# Side-chain changes in an antibody Fv modelled against a Streptomyces protein

The starting design was an antibody Fv set against a glyoxalase-like domain-containing protein from Streptomyces.

Target sequence: MDISDDGPELAPEWRDAGHNVCGILRGHGVSAVAELFVRAGWRSDSSSWEGYEVQTRWCRVELDPLDRAETLLNGVVDPGRLDVLASLLSRFGVGFVLELYDESGGLLREVTG

Starting heavy and light chains: VH: EVQLVESGGGLVQPGGSLRLSCAASGFTFSKYDMSWVRQAPGKGLEWVSVIDNGGGTNYADSVKGRFTISRHNSKNTLYLQMNSLRAEDTAVYYCARAYNSSDVWGQGTTVTVSS VL: DIVMTQSPSFLSASVGDRVTITCRASQGAPTFFVAWYQQKPGKAPKLLIYAGSYLASGVPSRFSGSGSGTEFTLTISSLQPEDFATYYCQQGYNKSPFTFGQGTKLEIK

In silico complex, binder last:
């Protein structure tokens, strides 16, 4: 099932930024996670019939299935708002591990919920 | 059944060219990144190139400017054009379905570059 | 490029042993882009572990992956005769140049 919705797009200052955030989301499949982001007011586009791209003004991530109850998250986030993303995932009731990293792959922060 | 089948390997002289093909089946080819990985006789795995589902490409430094990865999504086929071949390009070349990891591999096609 | 260095390069062990193979990255590698492969002679590599610690479909639960930052490990909790193979780690950060470790050849006594 496609989960698609209008919503805010990533702000211009982040559109050319390389990916700096990745994570694993547990307890829900990829379409259920995309729906939770849409309910939170994020834009969603199908990136394939197996995955989604969700975004708001400070974060744009691809959501890809790993198995039935796990989702890979990968994309760009305003580094100053990583805790906002983590709080949102906590409110979704999703288990998670997020890694924030620099352009060389150096780990800057790890947040678990 | 997900399958990848390589072809086009063979014996070629230094400076020559070969084009490898990889036929994909059993999945929606256009939705996946695809890669080439090679293994010289008795050696480890060496990544060669990747092409994403939108056509973006990247290459190992050892092959930049000589090799070109491409795909034809309606034919479910991945290609590797290899030019200016050198003896050190001798290897088994594997086609792999890739994004975060290479979960499906072909059985490989052998390229031998020798005078 | 991130250089992945495996240790040991060669390992001989008995059935039932716990085996650990270590891969060190030249700089930090995002955990969820680290994978492990098994390759038997004359065969293509087979994915064992993806996204750092996730078991690929059909892989026995005696295999596990762990680690973060610059050090990652593959563990076989109770070695079986069919585990004779060469093992490779890989990092594949964000479609940047992927790099493999040099491999660890595991022989069963």
């Amino acid at each position: 099932m496609d989960i698609s919705d209008d919503g805010p797009e990533l702000a211009p200052e982040w559109r050319d930024a390389g990916h700096n955030v990745c994570g694993i989301l547990r307890g829900h499949g990829v379409s259920a996670v995309a729906e939770l982001f849409v309910r939170a007011g994020w834009r969603s586009d199908s990136s394939s019939w197996e995955g989604y791209e969700v975004q708001t003004r400070w974060c744009r991530v691809e959501l890809d299935p790993l198995d039935r109850a796990e989702t890979l998250l990968n994309g760009v986030v305003d580094p100053g708002r990583l805790d906002v993303l983590a709080s949102l995932l906590s409110r979704f009731g999703v288990g998670f591990v997020l890694e924030l990293y620099d352009e060389s792959g150096g780990l800057l922060r790890e947040v678990t919920g | 059944e997900v399958q990848l089948v390589e072809s086009g390997g063979g014996l070629v002289q230094p400076g020559g060219s070969l084009r490898l093909s990889c036929a994909a089946s059993g999945f929606t080819f256009s939705k996946y990144d695809m890669s080439w990985v090679r293994q010289a006789p008795g050696k480890g795995l060496e990544w060669v190139s990747v092409i994403d589902n939108g056509g973006g490409t990247n290459y190992a430094d050892s092959v930049k400017g000589r090799f070109t990865i491409s795909r034809h999504n309606s034919k479910n086929t991945l290609y590797l054009q290899m030019n200016s071949l050198r003896a050190e390009d001798t290897a088994v070349y594997y086609c792999a379905r890739a994004y975060n990891s290479s979960d499906v591999w072909g059985q490989g096609t052998t390229v031998t570059v020798s005078s | 490029d991130i250089v992945m260095t495996q240790s040991p390069s060669f390992l001989s062990a008995s059935v039932g042993d716990r085996v650990t193979i270590t891969c060190r990255a030249s700089q930090g590698a995002p955990t969820f882009f680290v994978a492990w492969y098994q390759q038997k002679p004359g065969k293509a590599p087979k994915l064992l572990i993806y996204a750092g610690s996730y078991l690929a479909s059909g892989v026995p639960s005696r295999f596990s992956g762990s680690g973060s930052g610059t050090e990652f490990t593959l563990t076989i909790s109770s070695l079986q005769p069919e585990d004779f193979a060469t093992y490779y780690c890989q990092q594949g950060y964000n479609k940047s140049p992927f790099t493999f470790g040099q491999g660890t050849k595991l022989e069963i006594k």

Residues are numbered sequentially along each chain, not by an antibody convention. All structures and outcomes were computed, with each effect inferred by comparing predicted interfaces, and none was measured.

The light chain made most of the initial contacts. Its CDR-L1 lay across the target strands bearing C22, I24, E99 and Y101, while CDR-L2 reached target E70 and CDR-L3 met the loop around target H19. The heavy chain touched target S48, W49 and L72.

## 1. Light-chain N94Y

Light-chain N94, in CDR-L3, lay against target H19 and hydrogen-bonded to it. The predicted grip of the N94Y mutant on the target tightened. The tyrosine kept the packing without the hydrogen bond, and the backbone of heavy-chain K31 gained a bond to target S48. A larger side chain may have covered H19 better. This mutant became the best design so far.

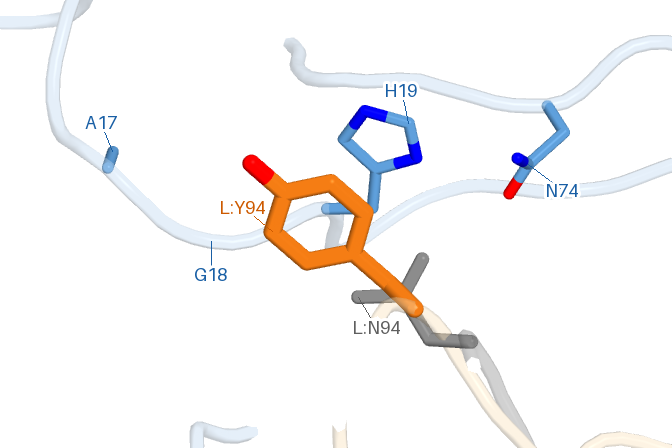
Light-chain N94Y near target G18 and H19, with the old side chain gray, the new one orange and target residues blue. In every panel, a dashed line is a polar contact in that particular model; a bond that most other predictions lack is treated as absent in the text.

## 2. Light-chain Y54I

Light-chain Y54, in CDR-L2, rested on target I24, L66 and E70 and hydrogen-bonded to E70. Y54I was predicted to be strongly unfavorable and was discarded. The mutant could not be placed reliably on the target, so its contacts were unknown. Isoleucine lacks both the flat ring and the hydroxyl, and either loss could have mattered.

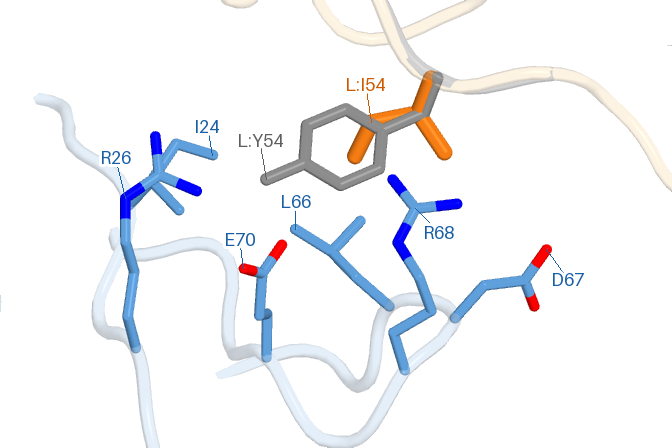
Light-chain Y54I near target I24, L66 and E70, with the mutant laid onto the earlier design's pose.

## 3. Light-chain Y50H

The framework residue light-chain Y50 leaned on target L66. Introducing Y50H left the predicted affinity about the same. Histidine only grazed L66, and the contacts of heavy-chain K31 with target S48 and heavy-chain Y99 with target W49 disappeared, suggesting that these interactions contributed little. Tyrosine was retained.

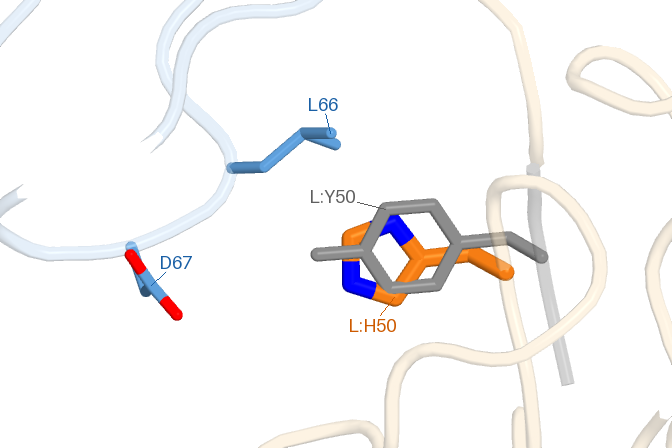
Light-chain Y50H beside target L66 and D67.

## 4. Light-chain F32Y

Light-chain F32, in CDR-L1, covered a largely nonpolar patch formed by target C22, G23, I24, V97 and E99. With F32Y installed, the design was predicted to be a roughly equivalent binder. The ring kept these contacts except V97. Elsewhere, hydrogen bonds formed from heavy-chain Y99 to target D64 and from light-chain Q27 to target S104, while the bond to target S48 was lost. The added hydroxyl seemed merely tolerated, and phenylalanine stayed.

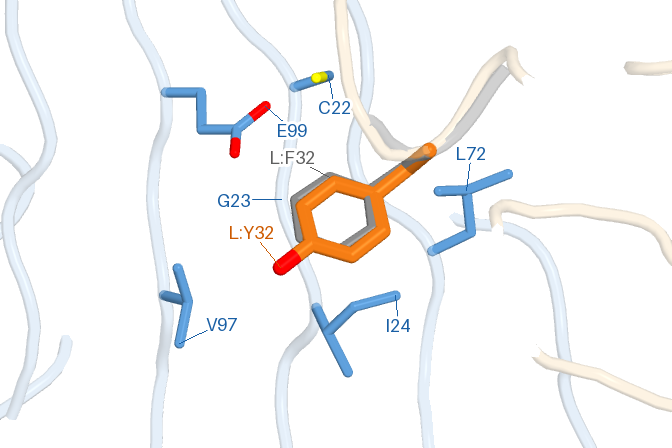
Light-chain F32Y among target C22, G23, I24, V97 and E99.

## 5. Heavy-chain G26P, K31R and S102P with light-chain Y93A

Heavy-chain G26 (CDR-H1) and S102 (CDR-H3) had no lasting target contact, whereas K31 (CDR-H1) touched target S48 and bonded to it through its backbone. Light-chain Y93 (CDR-L3) lay against target H19 and Y101 and hydrogen-bonded to the backbone of H19 and V21.

Examined together, the mutations were predicted to enhance binding, and all were carried forward. Neither proline engaged the target, R31 kept only the packing on S48, and A93 kept only that on Y101. Heavy-chain Y99 gained a hydrogen bond to target D64. The prolines may have stiffened their loops, but no single mutation could be credited.

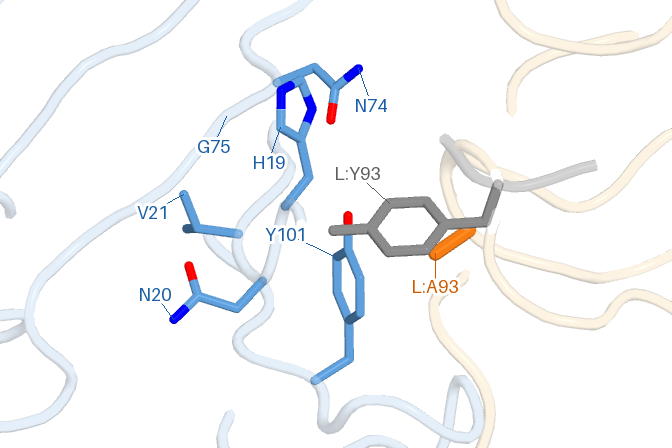
Light-chain Y93A near target H19, V21 and Y101.

## 6. Light-chain F33L

Light-chain F33, in CDR-L1, sat against target C22, N74 and Y101. Once F33L was in the sequence, the computed affinity was higher. Leucine remained on C22 and Y101 but left N74. A smaller nonpolar side chain perhaps filled this space without crowding the polar asparagine. The mutation was kept.

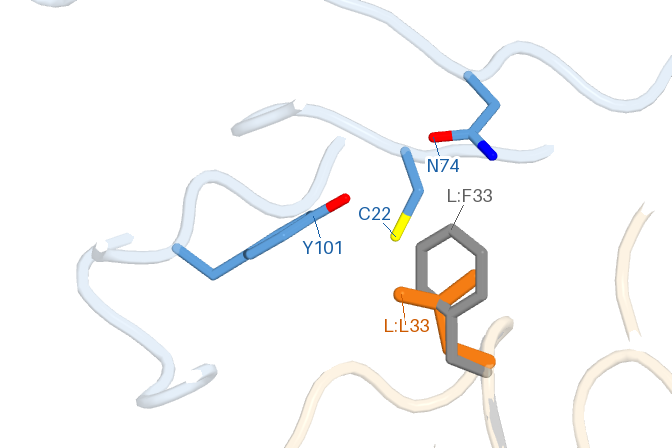
Light-chain F33L beside target C22, N74 and Y101.

## 7. Light-chain Y94K

Light-chain Y94 rested on target H19. The modelled grip of the Y94K mutant neither tightened nor loosened appreciably. Lysine exchanged that contact for a salt bridge with target E62, which may have offset the lost packing and showed that a ring was not required here. Tyrosine remained.

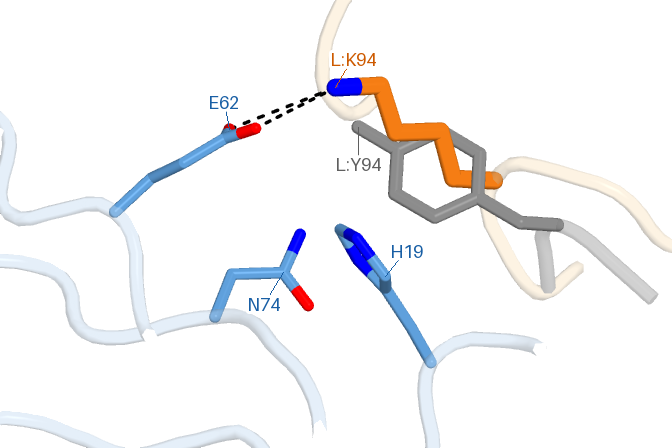
Light-chain Y94K near target H19 and E62.

## 8. Heavy-chain A98L

Heavy-chain A98, in CDR-H3, made no persistent contact with the target. A98L was predicted to be favorable, and the mutant became the best design so far. Leucine did not engage the target either, but light-chain A51 now settled against target L72. The effect was presumably indirect, perhaps through fuller packing within the Fv.

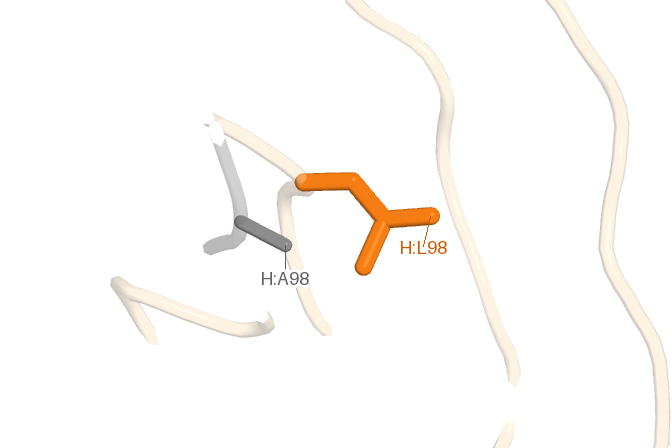
Heavy-chain A98L, with no target residue close enough to be drawn.

## 9. Heavy-chain Y32R with light-chain F32I, A51S and Y54L

Heavy-chain Y32, in CDR-H1, only brushed target W49. On the light chain, F32 covered its nonpolar patch and made a backbone hydrogen bond to target E99, A51 (CDR-L2) touched target L72, and Y54 lay on target I24 and L66 while bonding to E70.

Introducing these mutations lowered the predicted affinity, and none was kept. I32 preserved its contacts except V97, but R32, S51 and L54 merely skimmed the target. The hydrogen bonds from light-chain T31 to target E99 and heavy-chain Y99 to target D64 were lost, although Y99 found the backbone of target P65 and light-chain P30 met target L107. Removing Y54 was a plausible cause, given mutant 2, but was not isolated.

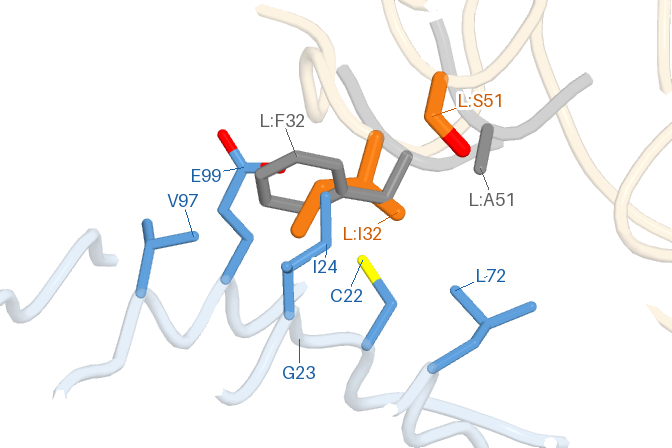
Light-chain F32I and A51S near target C22, I24, L72, V97 and E99.

## 10. Light-chain T31H

Light-chain T31, in CDR-L1, hydrogen-bonded to target E99 through both backbone and side chain. With T31H installed, the design was predicted to be a markedly inferior binder and was set aside. Histidine scarcely reached target E99 and Y101, and the pose shifted. The heavy chain lost contacts with target D64 and L72 while gaining others with W49 and P65. Threonine's short, hydroxyl-bearing side chain probably held the loop in register in a way the bulkier imidazole could not.

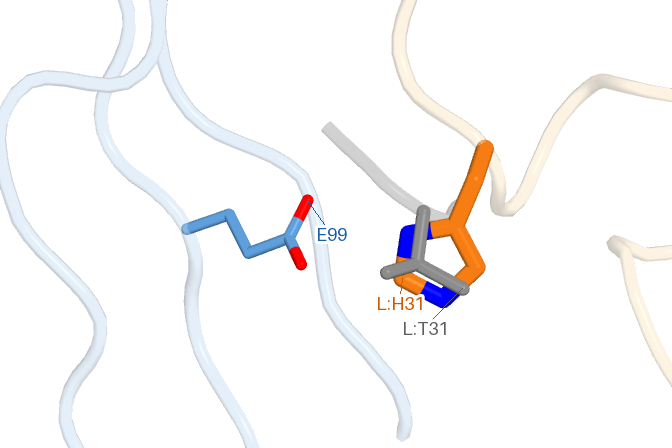
Light-chain T31H beside target E99.

## 11. Light-chain Y54R

Light-chain Y54 still lay on target I24 and L66 and bonded to E70. Examined alone, Y54R was predicted to reduce binding greatly, so tyrosine stayed. Arginine formed a salt bridge with E70 but gave up the nonpolar packing, and light-chain A51 left target L72. Since isoleucine had also fared badly, the site appeared to need a ring and a polar tip together.

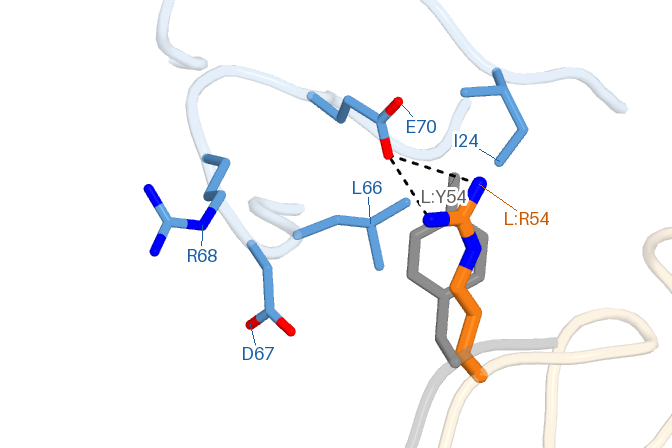
Light-chain Y54R near target I24, L66 and E70.

## 12. Heavy-chain T28N and Y99R with light-chain L33Y and Y94G

Heavy-chain T28 (CDR-H1) grazed target W49, and Y99 (CDR-H3) lay against target D64 and hydrogen-bonded to it. Light-chain L33 touched target C22 and Y101, and Y94 covered target G18 and H19.

Once these mutations were in the sequence, the expected affinity was much lower, and they were dropped. N28 had no stable contact, R99 paired with target D67, and G94 only brushed W49. Y33 left C22 and Y101 to bond with D64 and lie on target L72 and N74. Hydrogen bonds from heavy-chain N100 to N74 and light-chain Q27 to target S104 vanished. The new polar contacts apparently did not repay the losses, though the mutations' effects could not be separated.

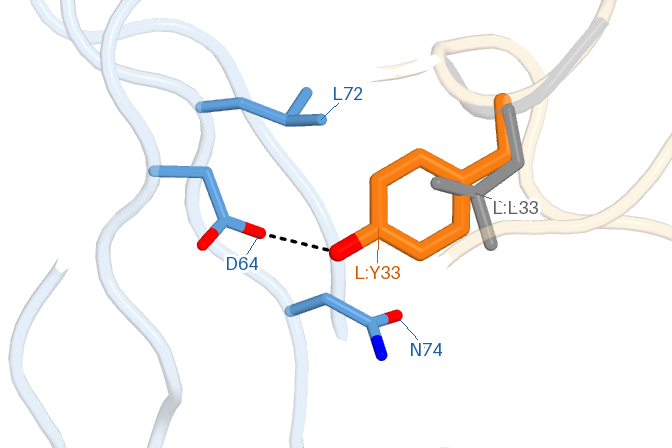
Light-chain L33Y near target D64, L72 and N74, with the old binder laid onto the new pose.

## 13. Light-chain L33S

Light-chain L33 occupied the space beside target C22 and Y101. The predicted grip of the L33S mutant loosened, and leucine was retained. Serine made no lasting contact, and light-chain A51 lost target L72. With phenylalanine also inferior to leucine in the predictions, this position seemed to suit a nonpolar side chain of intermediate size.

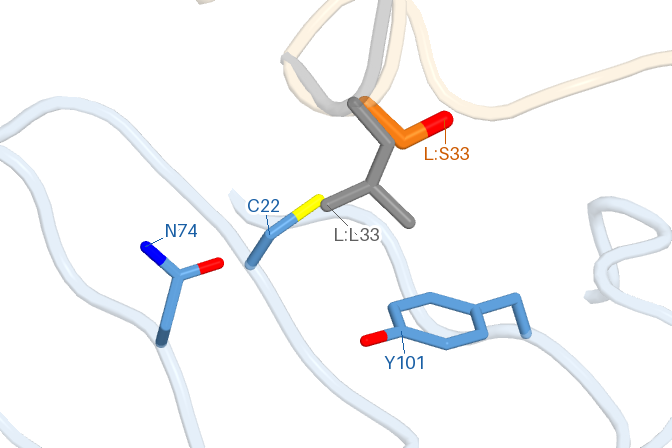
Light-chain L33S beside target C22, N74 and Y101.

## 14. Light-chain G28S

Light-chain G28, in CDR-L1, formed a backbone-to-backbone hydrogen bond with target L107. G28S had essentially no predicted effect on binding. Serine preserved the bond, as might be expected of an interaction that uses no side-chain atoms. Glycine was left in place.

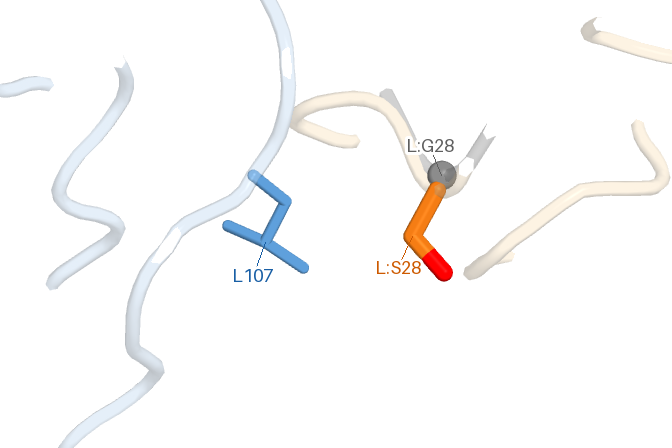
Light-chain G28S beside target L107.

## 15. Light-chain Y94H

Light-chain Y94 lay over target G18 and H19. Introducing Y94H kept the predicted affinity about level. Histidine still rested on H19, though no longer on G18. As with lysine, the result suggested that this loop contact accepted varied larger side chains. The mutation was not adopted.

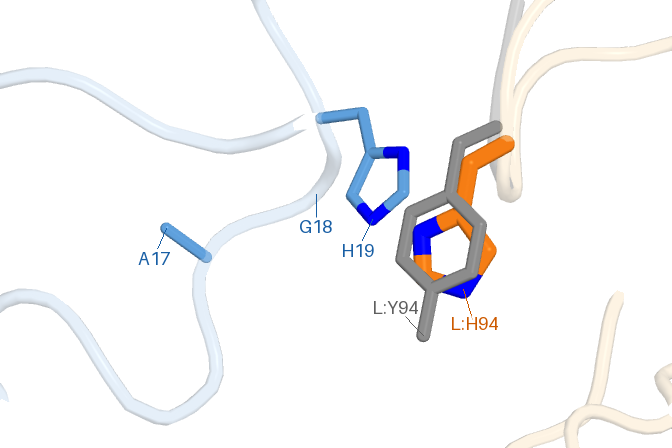
Light-chain Y94H near target A17, G18 and H19.

## 16. Heavy-chain Y99L with light-chain F32N, Y54G and Y94R

Heavy-chain Y99 engaged target D64. Light-chain F32 covered the patch around target C22 and I24, Y54 spanned target I24, L66 and E70, and Y94 lay on target G18 and H19.

With these mutations installed, the design was predicted to be a far inferior binder and was rejected. No dependable pose emerged. Stripping several aromatic contacts at once probably left too little complementary surface, although the loss of Y54 alone might have sufficed.

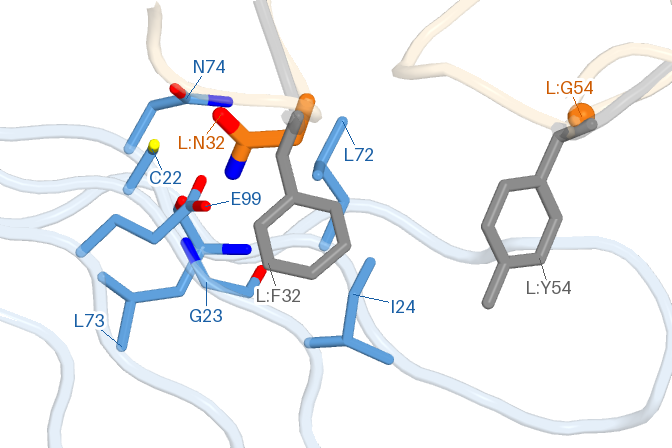
Light-chain F32N and Y54G near target C22, I24, L72 and E99, with the mutant laid onto the earlier design's pose.

## The final design and what the target favored

The best design overall was mutant 8, carrying heavy-chain G26P, K31R, A98L and S102P with light-chain F33L, Y93A and N94Y. It was predicted to bind far better than the starting design, and its interface was modelled with confidence.

Final heavy and light chains: VH: EVQLVESGGGLVQPGGSLRLSCAASPFTFSRYDMSWVRQAPGKGLEWVSVIDNGGGTNYADSVKGRFTISRHNSKNTLYLQMNSLRAEDTAVYYCARLYNSPDVWGQGTTVTVSS VL: DIVMTQSPSFLSASVGDRVTITCRASQGAPTFLVAWYQQKPGKAPKLLIYAGSYLASGVPSRFSGSGSGTEFTLTISSLQPEDFATYYCQQGAYKSPFTFGQGTKLEIK

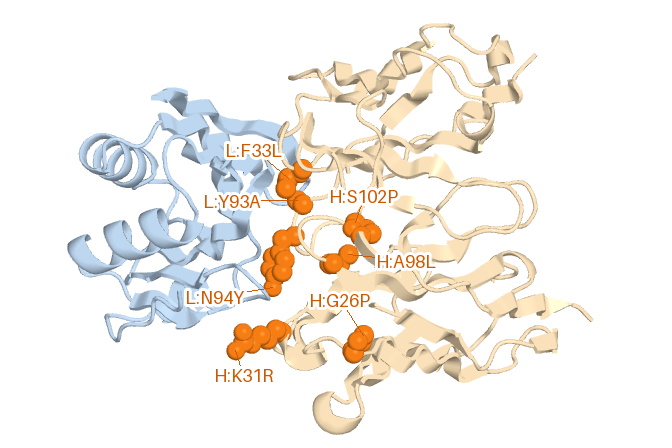
The whole final complex, with the target pale blue, the binder pale orange and side chains that differ from the start as orange spheres.

The predictions favored an interface carried chiefly by the light chain, with threonine at position 31 bonding to target E99 and tyrosine at 54 bridging target I24, L66 and E70. Between them, phenylalanine or tyrosine at 32 suited the patch around target C22 and I24, and leucine at 33 suited the space beside C22 and Y101. Light-chain 94 did better with tyrosine than asparagine and also accepted histidine or lysine, while 28 and 50 each tolerated the substitution tried.

On the heavy chain, the predictions favored leucine at 98, apparently for indirect support. Heavy-chain Y99 and N100 bonded to target D64 and N74, but neither was tested alone. The changes to avoid, by these predictions, were replacing light-chain Y54, putting a bulky ring at light-chain 31, shrinking light-chain 33 to serine, and assuming that a new salt bridge would always repay lost packing.